# Nanobody variants against an HxlR family transcriptional regulator

The target was an HxlR family transcriptional regulator from Bacteroidota.

Target sequence: MATQVKLSSSNAYNLTVLAASCNVNDILKAISPRWKMQILCKISSGTSQFSRLKDLFPTLSDQILGKRLAELVTEELVIKKQVPGTVPLQTSYIATPKGMALMEIMDQLHEWGEKEW

Starting nanobody, numbered sequentially along the chain: EVQLLESGGGEVQPGGSLRLSCAASGFAHITSQLSWYRQAPGKQREWVSTINAQGFTYYAESVKGRFTISRDNAKNTLYLQMSSLRAEDTAVYYCAKFGYSTSSSGTIFRRYWGQGTLVTVKP

A model of the two together, with the target as the first chain:
């Protein structure tokens, strides 16, 4: 059962405006989970191994760290790679161009906030 | 003061090769993810390649198979070996380092760029 939206001038325009503003809100929602952007920041800065990330976030459970890393990989903000020939097999993370671009935006937001907020 | 200084640019014929270097100075031995970017005239800066602290590499599709990124941690130097150069590779090439520092207001994410080195592939 679906309610169809009438494409009259006024209602269709309002829905277009709401969709545009919701795109920013959807982005903010995706990046706001606890620790997610902080983990991306550390990966972008050079921390590439799970065990080293655990050391940087000592109160963060392995379950939450693993979840955030999986989200970052799924969203193509980082790439997960296996280190060949290691026993036990070690994993390395690398920030993608999308992830690095997001960190540049977060840096600009931080600088704006220090000056204006 | 952290400084990044690119070198090795110049003119080259199509199909030629160049090796770019990026010397880092002004900081202790900070292991980081290092990248090359480029900016052609009138275009936005675009990402070329990245190498992480463990030496794993990642490339833009347009340069994959032709460019090789590497680092020498002892010399604190990043390299880009470019081969099979094409006219569309003409750009100013920048090395980039992202880092963070702790301050009274928390972690500050900082970007460091060099001045760039020009690569011109003659038509």
């Amino acid at each position: 059962m679906a309610t169809q939206v009438k494409l009259s001038s006024s209602n269709a325009y309002n829905l277009t405006v709401l969709a545009a503003s919701c795109n920013v809100n959807d982005i903010l929602k995706a990046i706001s989970p606890r620790w997610k952007m902080q983990i991306l920041c550390k990966i972008s800065s050079g921390t590439s191994q799970f065990s080293r990330l655990k050391d940087l976030f000592p109160t963060l459970s392995d379950q939450i760290l693993g979840k955030r890393l999986a989200e970052l990989v799924t969203e193509e903000l980082v790439i997960k790679k296996q280190v060949p020939g290691t026993v036990p097999l070690q994993t390395s993370y690398i920030a993608t161009p999308k992830g690095m671009a997001l960190m540049e935006i977060m840096d600009q937001l931080h600088e704006w906030g220090e000056k204006e907020w | 003061e952290v400084q990044l200084l690119e070198s090795g640019g110049g003119e080259v014929q199509p199909g030629g090769s160049l090796r770019l270097s990026c010397a880092a100075s002004g900081f202790a031995h900070i292991t980081s993810q290092l990248s090359w970017y480029r900016q052609a005239p009138g275009k936005q800066r675009e990402w070329v390649s990245t190498i992480n602290a463990q030496g794993f590499t990642y490339y833009a599709e347009s340069v994959k198979g032709r460019f090789t990124i590497s680092r020498d941690n002892a010399k604190n130097t990043l390299y880009l070996q470019m081969s099979s150069l094409r006219a569309e590779d003409t750009a100013v090439y920048y090395c980039a380092k992202f880092g963070y520092s702790t301050s009274s207001s928390g972690t500050i994410f900082r970007r460091y760029w060099g001045q760039g080195t020009l690569v011109t592939v003659k038509p």

All structures and binding outcomes described here were computed, and none was measured in an experiment.

## 1. Ala53 to Leu, Phe98 to Glu, Thr107 to Ile and Phe109 to Arg

The first variant combined four swaps. In the binder's CDR3, Phe98 lay against target Met100 and Glu104, Phe109 lay against target Cys41, Met103 and Asp107, and Thr107 had no consistent partner. In CDR2, Ala53 grazed target Gly46.

Predicted affinity decreased sharply, and the starting design remained the parent sequence. The variant could not be placed reliably on the target. Putting charges where two aromatic rings had covered partly nonpolar helical surface was a plausible cause, although the four effects could not be separated.

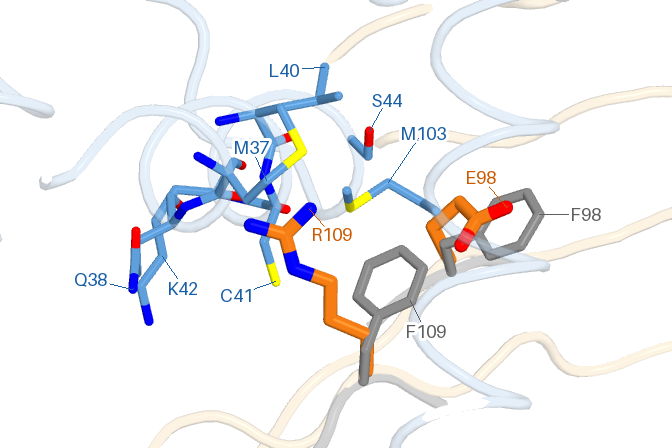
Phe109 to Arg and Phe98 to Glu, overlaid on the parent pose near target Cys41, Ser44 and Met103, with old side chains gray, new ones orange and target residues blue. Each close-up shows one of several predicted models, with close polar atoms joined by dashes; the text follows the consensus of the predictions, so the two can differ.

## 2. Phe56 to Lys

Binder Phe56, in CDR2, rested on target Lys81, Val83, Pro84 and Ser92. Lysine here was predicted to weaken binding severely and was not kept. No dependable model of the complex emerged. The new positive charge may have been repelled by target Lys81 while offering little to the nonpolar surface beside it.

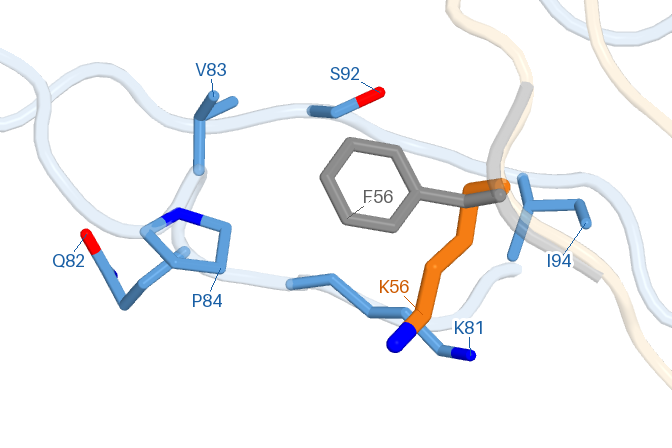
Phe56 to Lys, overlaid on the parent pose beside target Lys81, Val83, Pro84 and Ser92.

## 3. Phe98 to Gln

This swap changed only binder Phe98, the CDR3 ring that met target Met100 and Glu104. The variant was a far poorer predicted binder, so phenylalanine stayed. Its position on the target was also uncertain. Since glutamine is neutral, losing the large hydrophobic ring appeared to be costly even without an added charge.

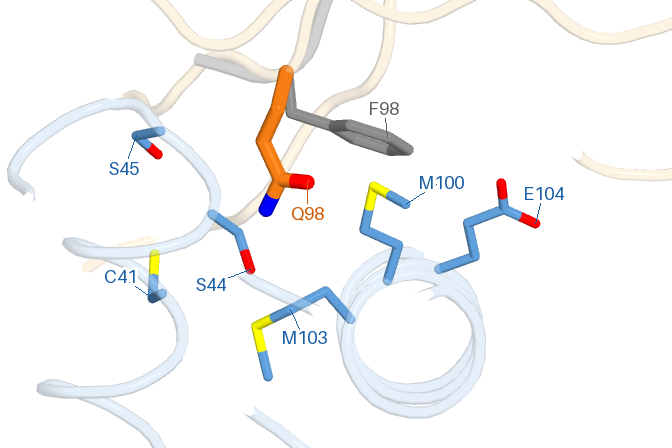
Phe98 to Gln, overlaid on the parent pose among target Cys41, Ser45, Met100, Met103 and Glu104.

## 4. Phe56 to Val

Valine replaced the binder's Phe56 ring over target Lys81, Val83, Pro84 and Ser92. Predicted affinity increased greatly, and this variant became the parent sequence.

Val56 retained only the contacts with target Lys81 and Val83, so broader coverage did not explain the gain. Taken with the lysine result, this suggested that the position needed a nonpolar side chain, and that a compact, branched one fitted against the target's strands more easily than a ring.

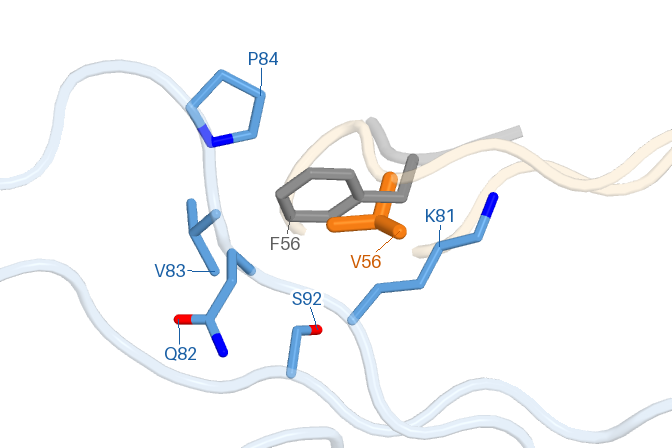
Phe56 to Val beside target Lys81, Val83, Pro84 and Ser92.

## 5. Tyr58 to Leu

Further along CDR2, binder Tyr58 touched target Ile79, Thr96 and Pro97. The swap to leucine was expected to enhance affinity, and it joined Val56 in the parent sequence.

Leu58 kept target Ile79 and Thr96 and exchanged Pro97 for Ile94, which binder Val56 now reached too. The two aliphatic side chains probably formed a closer-fitting hydrophobic patch around the target's isoleucines.

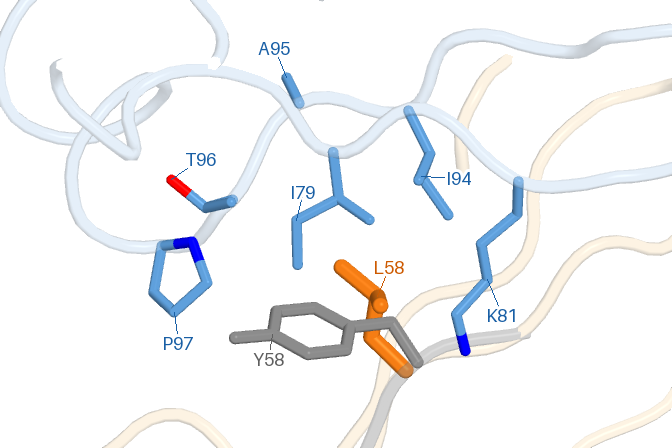
Tyr58 to Leu with target Ile79, Ile94, Thr96 and Pro97.

## 6. Arg110 to Glu

Binder Arg110, in CDR3, formed a salt bridge with target Glu111, and this swap reversed its charge. Predicted affinity was essentially unchanged, and the parent sequence kept arginine. Glu110 had no lasting contact with the target. The bridge had apparently contributed little, as is common for ion pairs that compete with water.

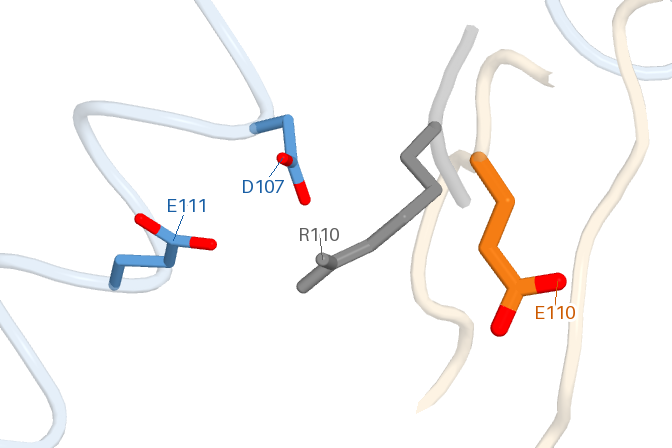
Arg110 to Glu near target Asp107 and Glu111.

## 7. Ile30 to Ser, Gln54 to Asp, Gly99 to Leu and Arg111 to Met

These swaps spanned all three binder loops. Ile30 in CDR1 and Gly99 in CDR3 had no regular target partners. Gln54 in CDR2 hydrogen-bonded to target Ser48 and Ser92 and leaned on Gln49 and Val83. Binder Arg111, in CDR3, formed a salt bridge with target Glu104.

Together the swaps were predicted to strengthen binding, and all four entered the parent sequence.

Binder Asp54 preserved the serine hydrogen bonds and added one to target Gln49. Binder Met111 lay along target Met100 and Glu104, with its backbone hydrogen-bonded to target Asp107. The new Leu99 only brushed target Ser45, and Ser30 stayed out of contact. Nearby, binder Lys97 gained a hydrogen bond to the backbone of target Ser45. Binder Phe98 traded target Met100 for Ser45, and binder Phe109 traded target Met103 for Met106.

A carboxylate among hydrogen-bond donors and a methionine against a partly nonpolar helix were both reasonable explanations, but no swap was tested alone, so the credit belonged to the set.

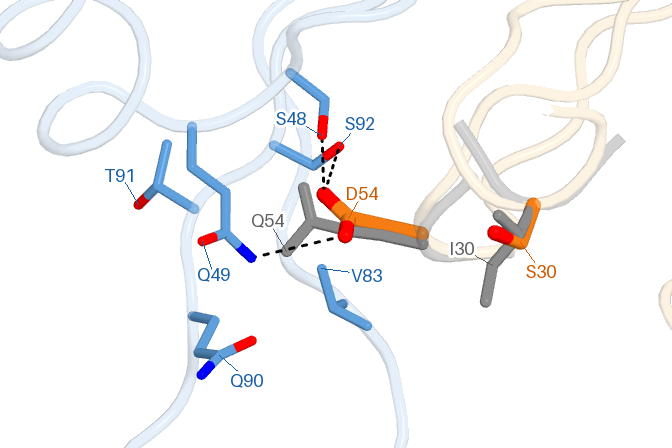
Gln54 to Asp and Ile30 to Ser, with target Ser48, Gln49, Val83 and Ser92.

## 8. Ser32 to Thr

In CDR1, binder Ser32 made glancing contact with target Ser45 and Gly46. Threonine gave neither a better nor a poorer predicted binder and was not carried forward.

Thr32 hydrogen-bonded to the backbone of target Ser45, while binder Lys97 lost its bond to that residue. Binder Phe109 regained target Met103, and binder Tyr100 lost its packing against target Lys42. These exchanges may simply have cancelled.

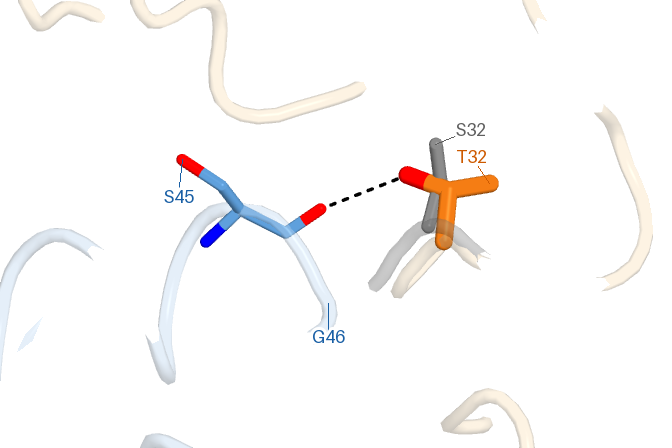
Ser32 to Thr next to target Ser45 and Gly46.

## 9. Phe109 to Ile

By this point, binder Phe109 touched target Cys41, Met106, Asp107 and His110. With isoleucine in its place, predicted affinity held steady, and the parent sequence stayed as it was.

Ile109 reached only target Asp107 and His110. The ring therefore seemed dispensable when another hydrophobic side chain replaced it, which left open whether the arginine of the first variant would have been tolerated alone.

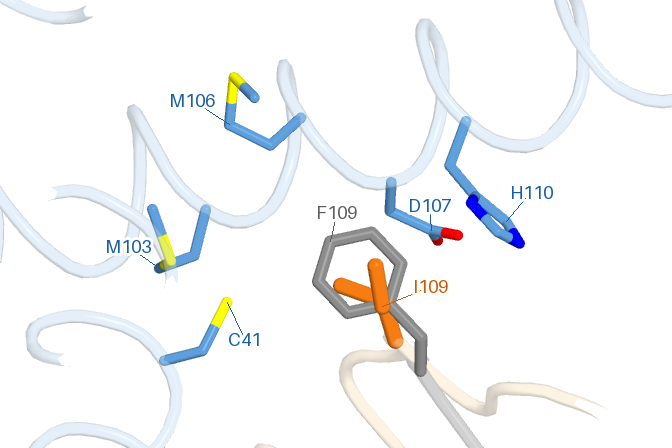
Phe109 to Ile among target Cys41, Met106, Asp107 and His110.

## 10. Ala53 to Pro

Binder Ala53 sat just within reach of target Gly46 and Ser48. Proline was predicted neither to boost nor to diminish binding, so alanine remained. Pro53 settled against target Gly46, and binder Gln33 gained a main-chain hydrogen bond with the backbone of target Ser45. CDR2 seemed to accommodate the rigid ring without profiting from the added contacts.

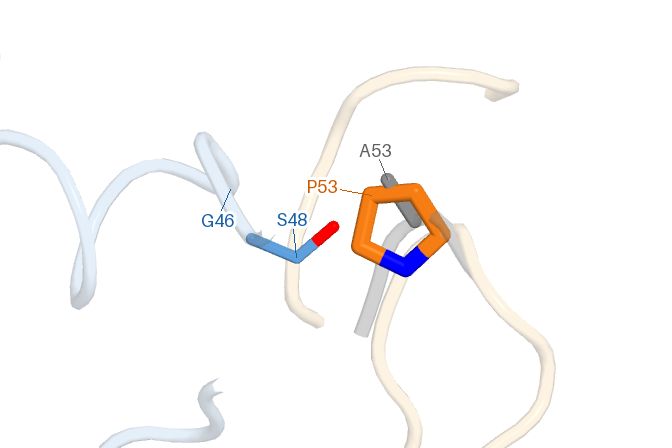
Ala53 to Pro beside target Gly46 and Ser48.

## 11. Ala53 to Ile

The same binder alanine, at the fringe of target Gly46 and Ser48, was next swapped for isoleucine. Expected affinity again stayed level, and the swap was dropped. Ile53 leaned on target Ser48 and binder Phe109 recovered target Met103, but binder Lys97 lost its bond to target Ser45. A glycine and a serine probably offered little hydrophobic surface for a larger side chain to bury.

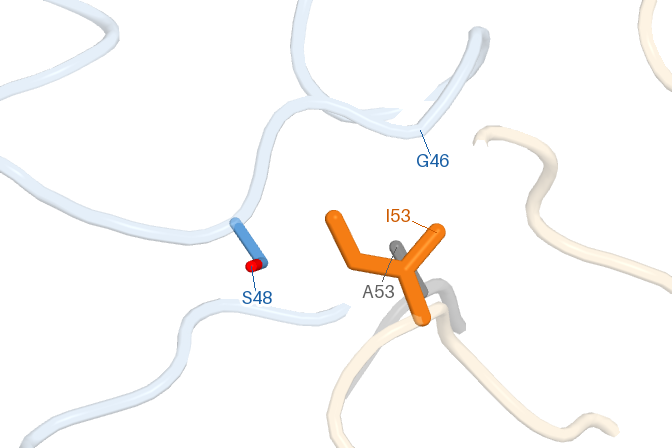
Ala53 to Ile beside target Gly46 and Ser48.

## 12. Ile51 to Glu

Binder Ile51, in CDR2, had only marginal contact with target Ile94. Glutamate made no appreciable difference to predicted binding and was not adopted. Glu51 skimmed the same residue, suggesting that this side chain was too little involved in the interface for its charge to matter there.

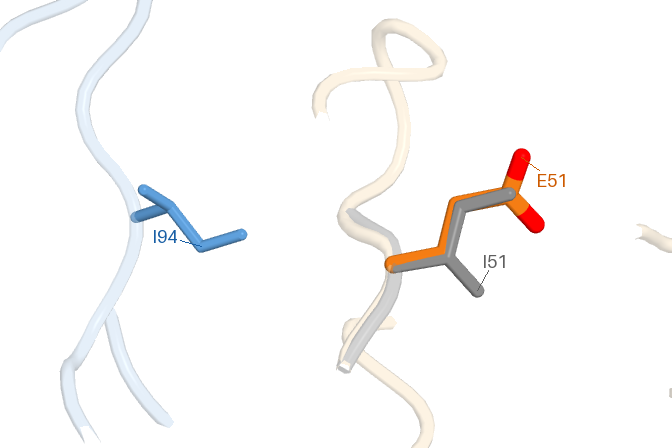
Ile51 to Glu near target Ile94.

## 13. Leu99 to Tyr

In CDR3, binder Leu99 lightly touched target Ser45. The tyrosine variant was a comparable predicted binder, and leucine stayed. Tyr99 engaged that serine no more than leucine had, while binder Phe109 lost contact with target Cys41. The larger ring apparently found no additional surface to cover.

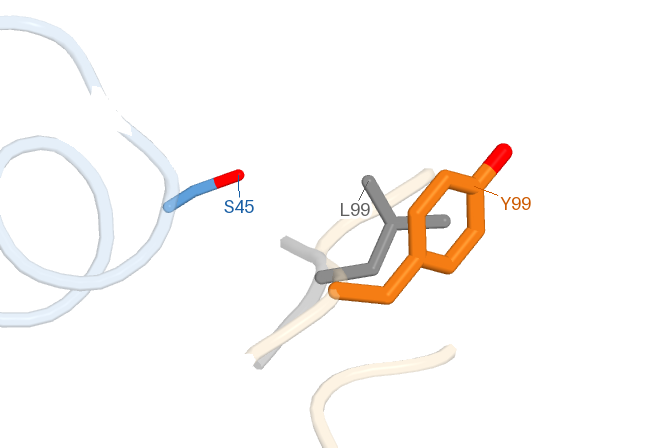
Leu99 to Tyr near target Ser45.

## 14. Asn52 to Thr

Binder Asn52, in CDR2, hydrogen-bonded to target Ser92 and the backbone of Tyr93 while resting against Ile94. Threonine was predicted to diminish binding drastically, and the parent sequence kept asparagine.

Thr52 still touched target Ile94, but the hydrogen bonds were gone. Packing was also lost between binder Gln33, Thr50 and Asp54 and target Ala95, Ile94 and Ser92, respectively. A new salt bridge from binder Arg45 to target Glu104 and a contact from binder Leu58 to target Lys81 did not compensate. The asparagine amide probably held the loop in register with the target strand, with a reach and geometry that threonine's hydroxyl could not match.

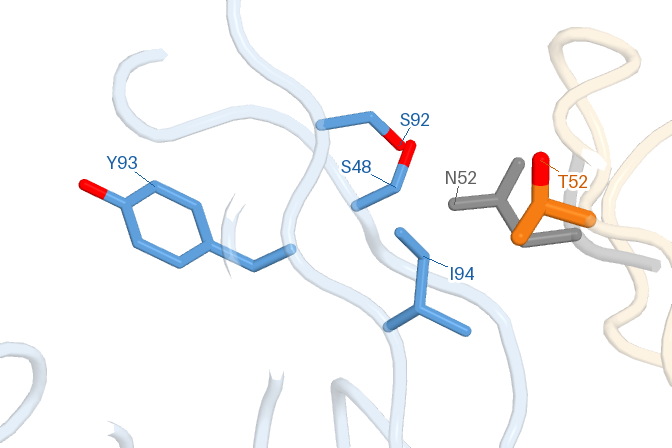
Asn52 to Thr with target Ser92, Tyr93 and Ile94.

## 15. Val56 to Ile

Binder Val56 now lay against target Lys81 and Ile94. Lengthening it to isoleucine left predicted affinity about the same, so valine was retained. Ile56 held those contacts and also reached target Val83. This fitted the idea that the site preferred a branched aliphatic residue to phenylalanine or lysine, with room for one extra carbon.

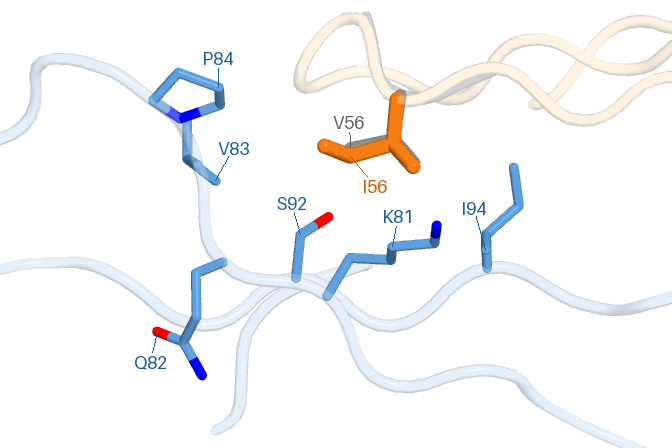
Val56 to Ile among target Lys81, Val83 and Ile94.

## 16. Met111 to His

Binder Met111 ran alongside target Met100 and Glu104, with a backbone hydrogen bond to target Asp107. Histidine was expected neither to enhance nor to reduce affinity and was not kept. His111 covered the same Met100 and Glu104, but hydrogen-bonded to the glutamate through side chain and backbone in place of the Asp107 bond. The preserved packing may have mattered more than the choice of polar partner.

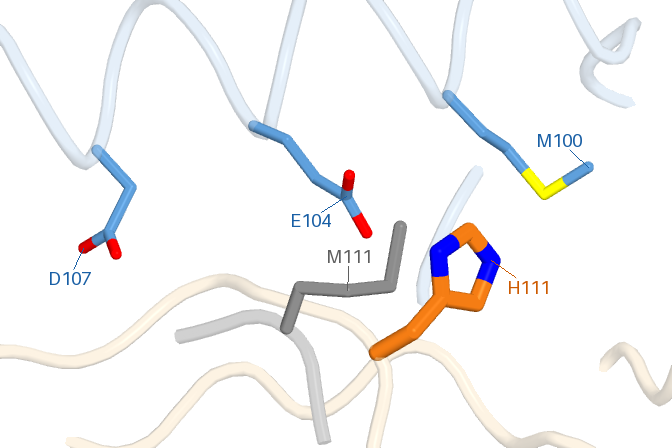
Met111 to His beside target Met100, Glu104 and Asp107.

## 17. Met111 to Phe

Phenylalanine then replaced the same binder methionine at target Met100, Glu104 and Asp107. Predicted binding scarcely moved, and methionine remained.

Phe111 kept the original interactions and extended its packing to target Met103 and Asp107. Target Glu104 gained a salt bridge with binder Arg45 and a contact with binder Trp113, and the backbone of binder Tyr100 hydrogen-bonded to target Lys42. The contacts did not explain why this fuller interface brought no gain.

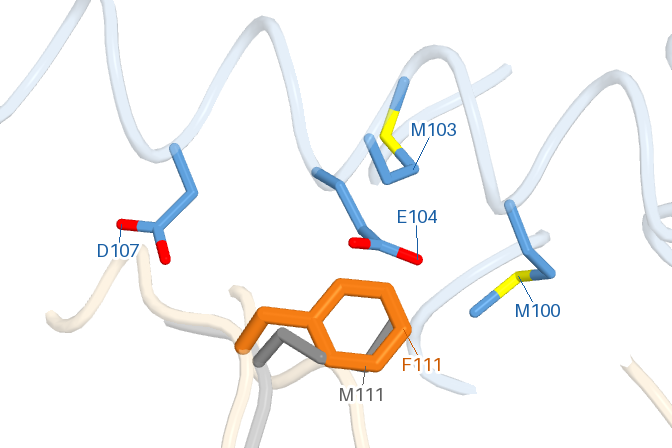
Met111 to Phe beside target Met100, Met103, Glu104 and Asp107.

## 18. Ala28 to Thr, His29 to Val, Ala53 to Pro and Thr102 to Ile

Binder Ala28 and His29 in CDR1 and Thr102 in CDR3 had no persistent contacts, while Ala53 grazed target Gly46 and Ser48. The combined variant matched the parent sequence closely in predicted affinity and did not replace it.

Of the new residues, only Pro53 met the target, again at Gly46. Target Asp107 gained a hydrogen bond with the backbone of binder Phe109 and a contact with binder Arg110, while binder Lys97 lost its bond to target Ser45. Most of these swaps probably lay too far outside the interface to matter.

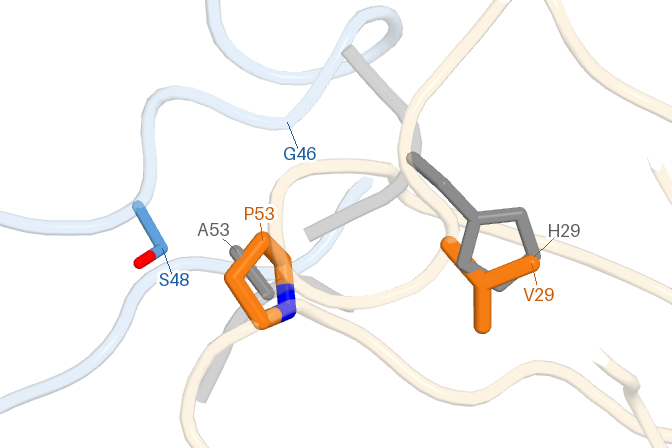
Ala53 to Pro and His29 to Val, with target Gly46 and Ser48.

## The final design and what the target wants

Variant 7 was the best overall and a far better predicted binder than the starting design, with a confidently modelled interface. It carried Ile30 to Ser, Gln54 to Asp, Phe56 to Val, Tyr58 to Leu, Gly99 to Leu and Arg111 to Met.

Final sequence: EVQLLESGGGEVQPGGSLRLSCAASGFAHSTSQLSWYRQAPGKQREWVSTINADGVTLYAESVKGRFTISRDNAKNTLYLQMSSLRAEDTAVYYCAKFLYSTSSSGTIFRMYWGQGTLVTVKP

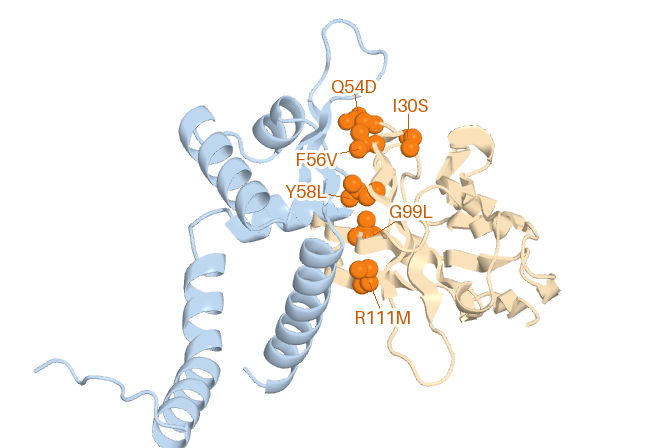
The whole final complex, with the target pale blue, the binder pale orange and side chains that differ from the start as orange spheres.

Against the target's strands, the predictions favored a CDR2 that combined precise hydrogen bonds with aliphatic packing. That meant asparagine at binder position 52 for target Ser92 and Tyr93, with valine or isoleucine at 56 and leucine at 58 for target Ile79, Lys81 and Ile94. Binder Gln33, Trp47 and Thr50 met target Ala95, Pro97 and Ile94, respectively, but were never varied.

Against the helices, the predictions favored keeping binder Phe98, which finally lay on target Cys41, Ser44, Ser45 and Met103, with the untested binder Tyr100 nearby. Binder position 109 accepted phenylalanine or isoleucine, and 111 accepted methionine, histidine or phenylalanine. Binder Met111 and Asp54 were favored over their starting residues only as part of a group.

The swaps to avoid, by these predictions, were lysine or phenylalanine at binder position 56, a polar replacement for the ring at 98, and loss of the amide at 52. Swaps at peripheral positions such as 32, 51, 53, 99 and 110 left predicted affinity about the same when tried alone, even where they added contacts.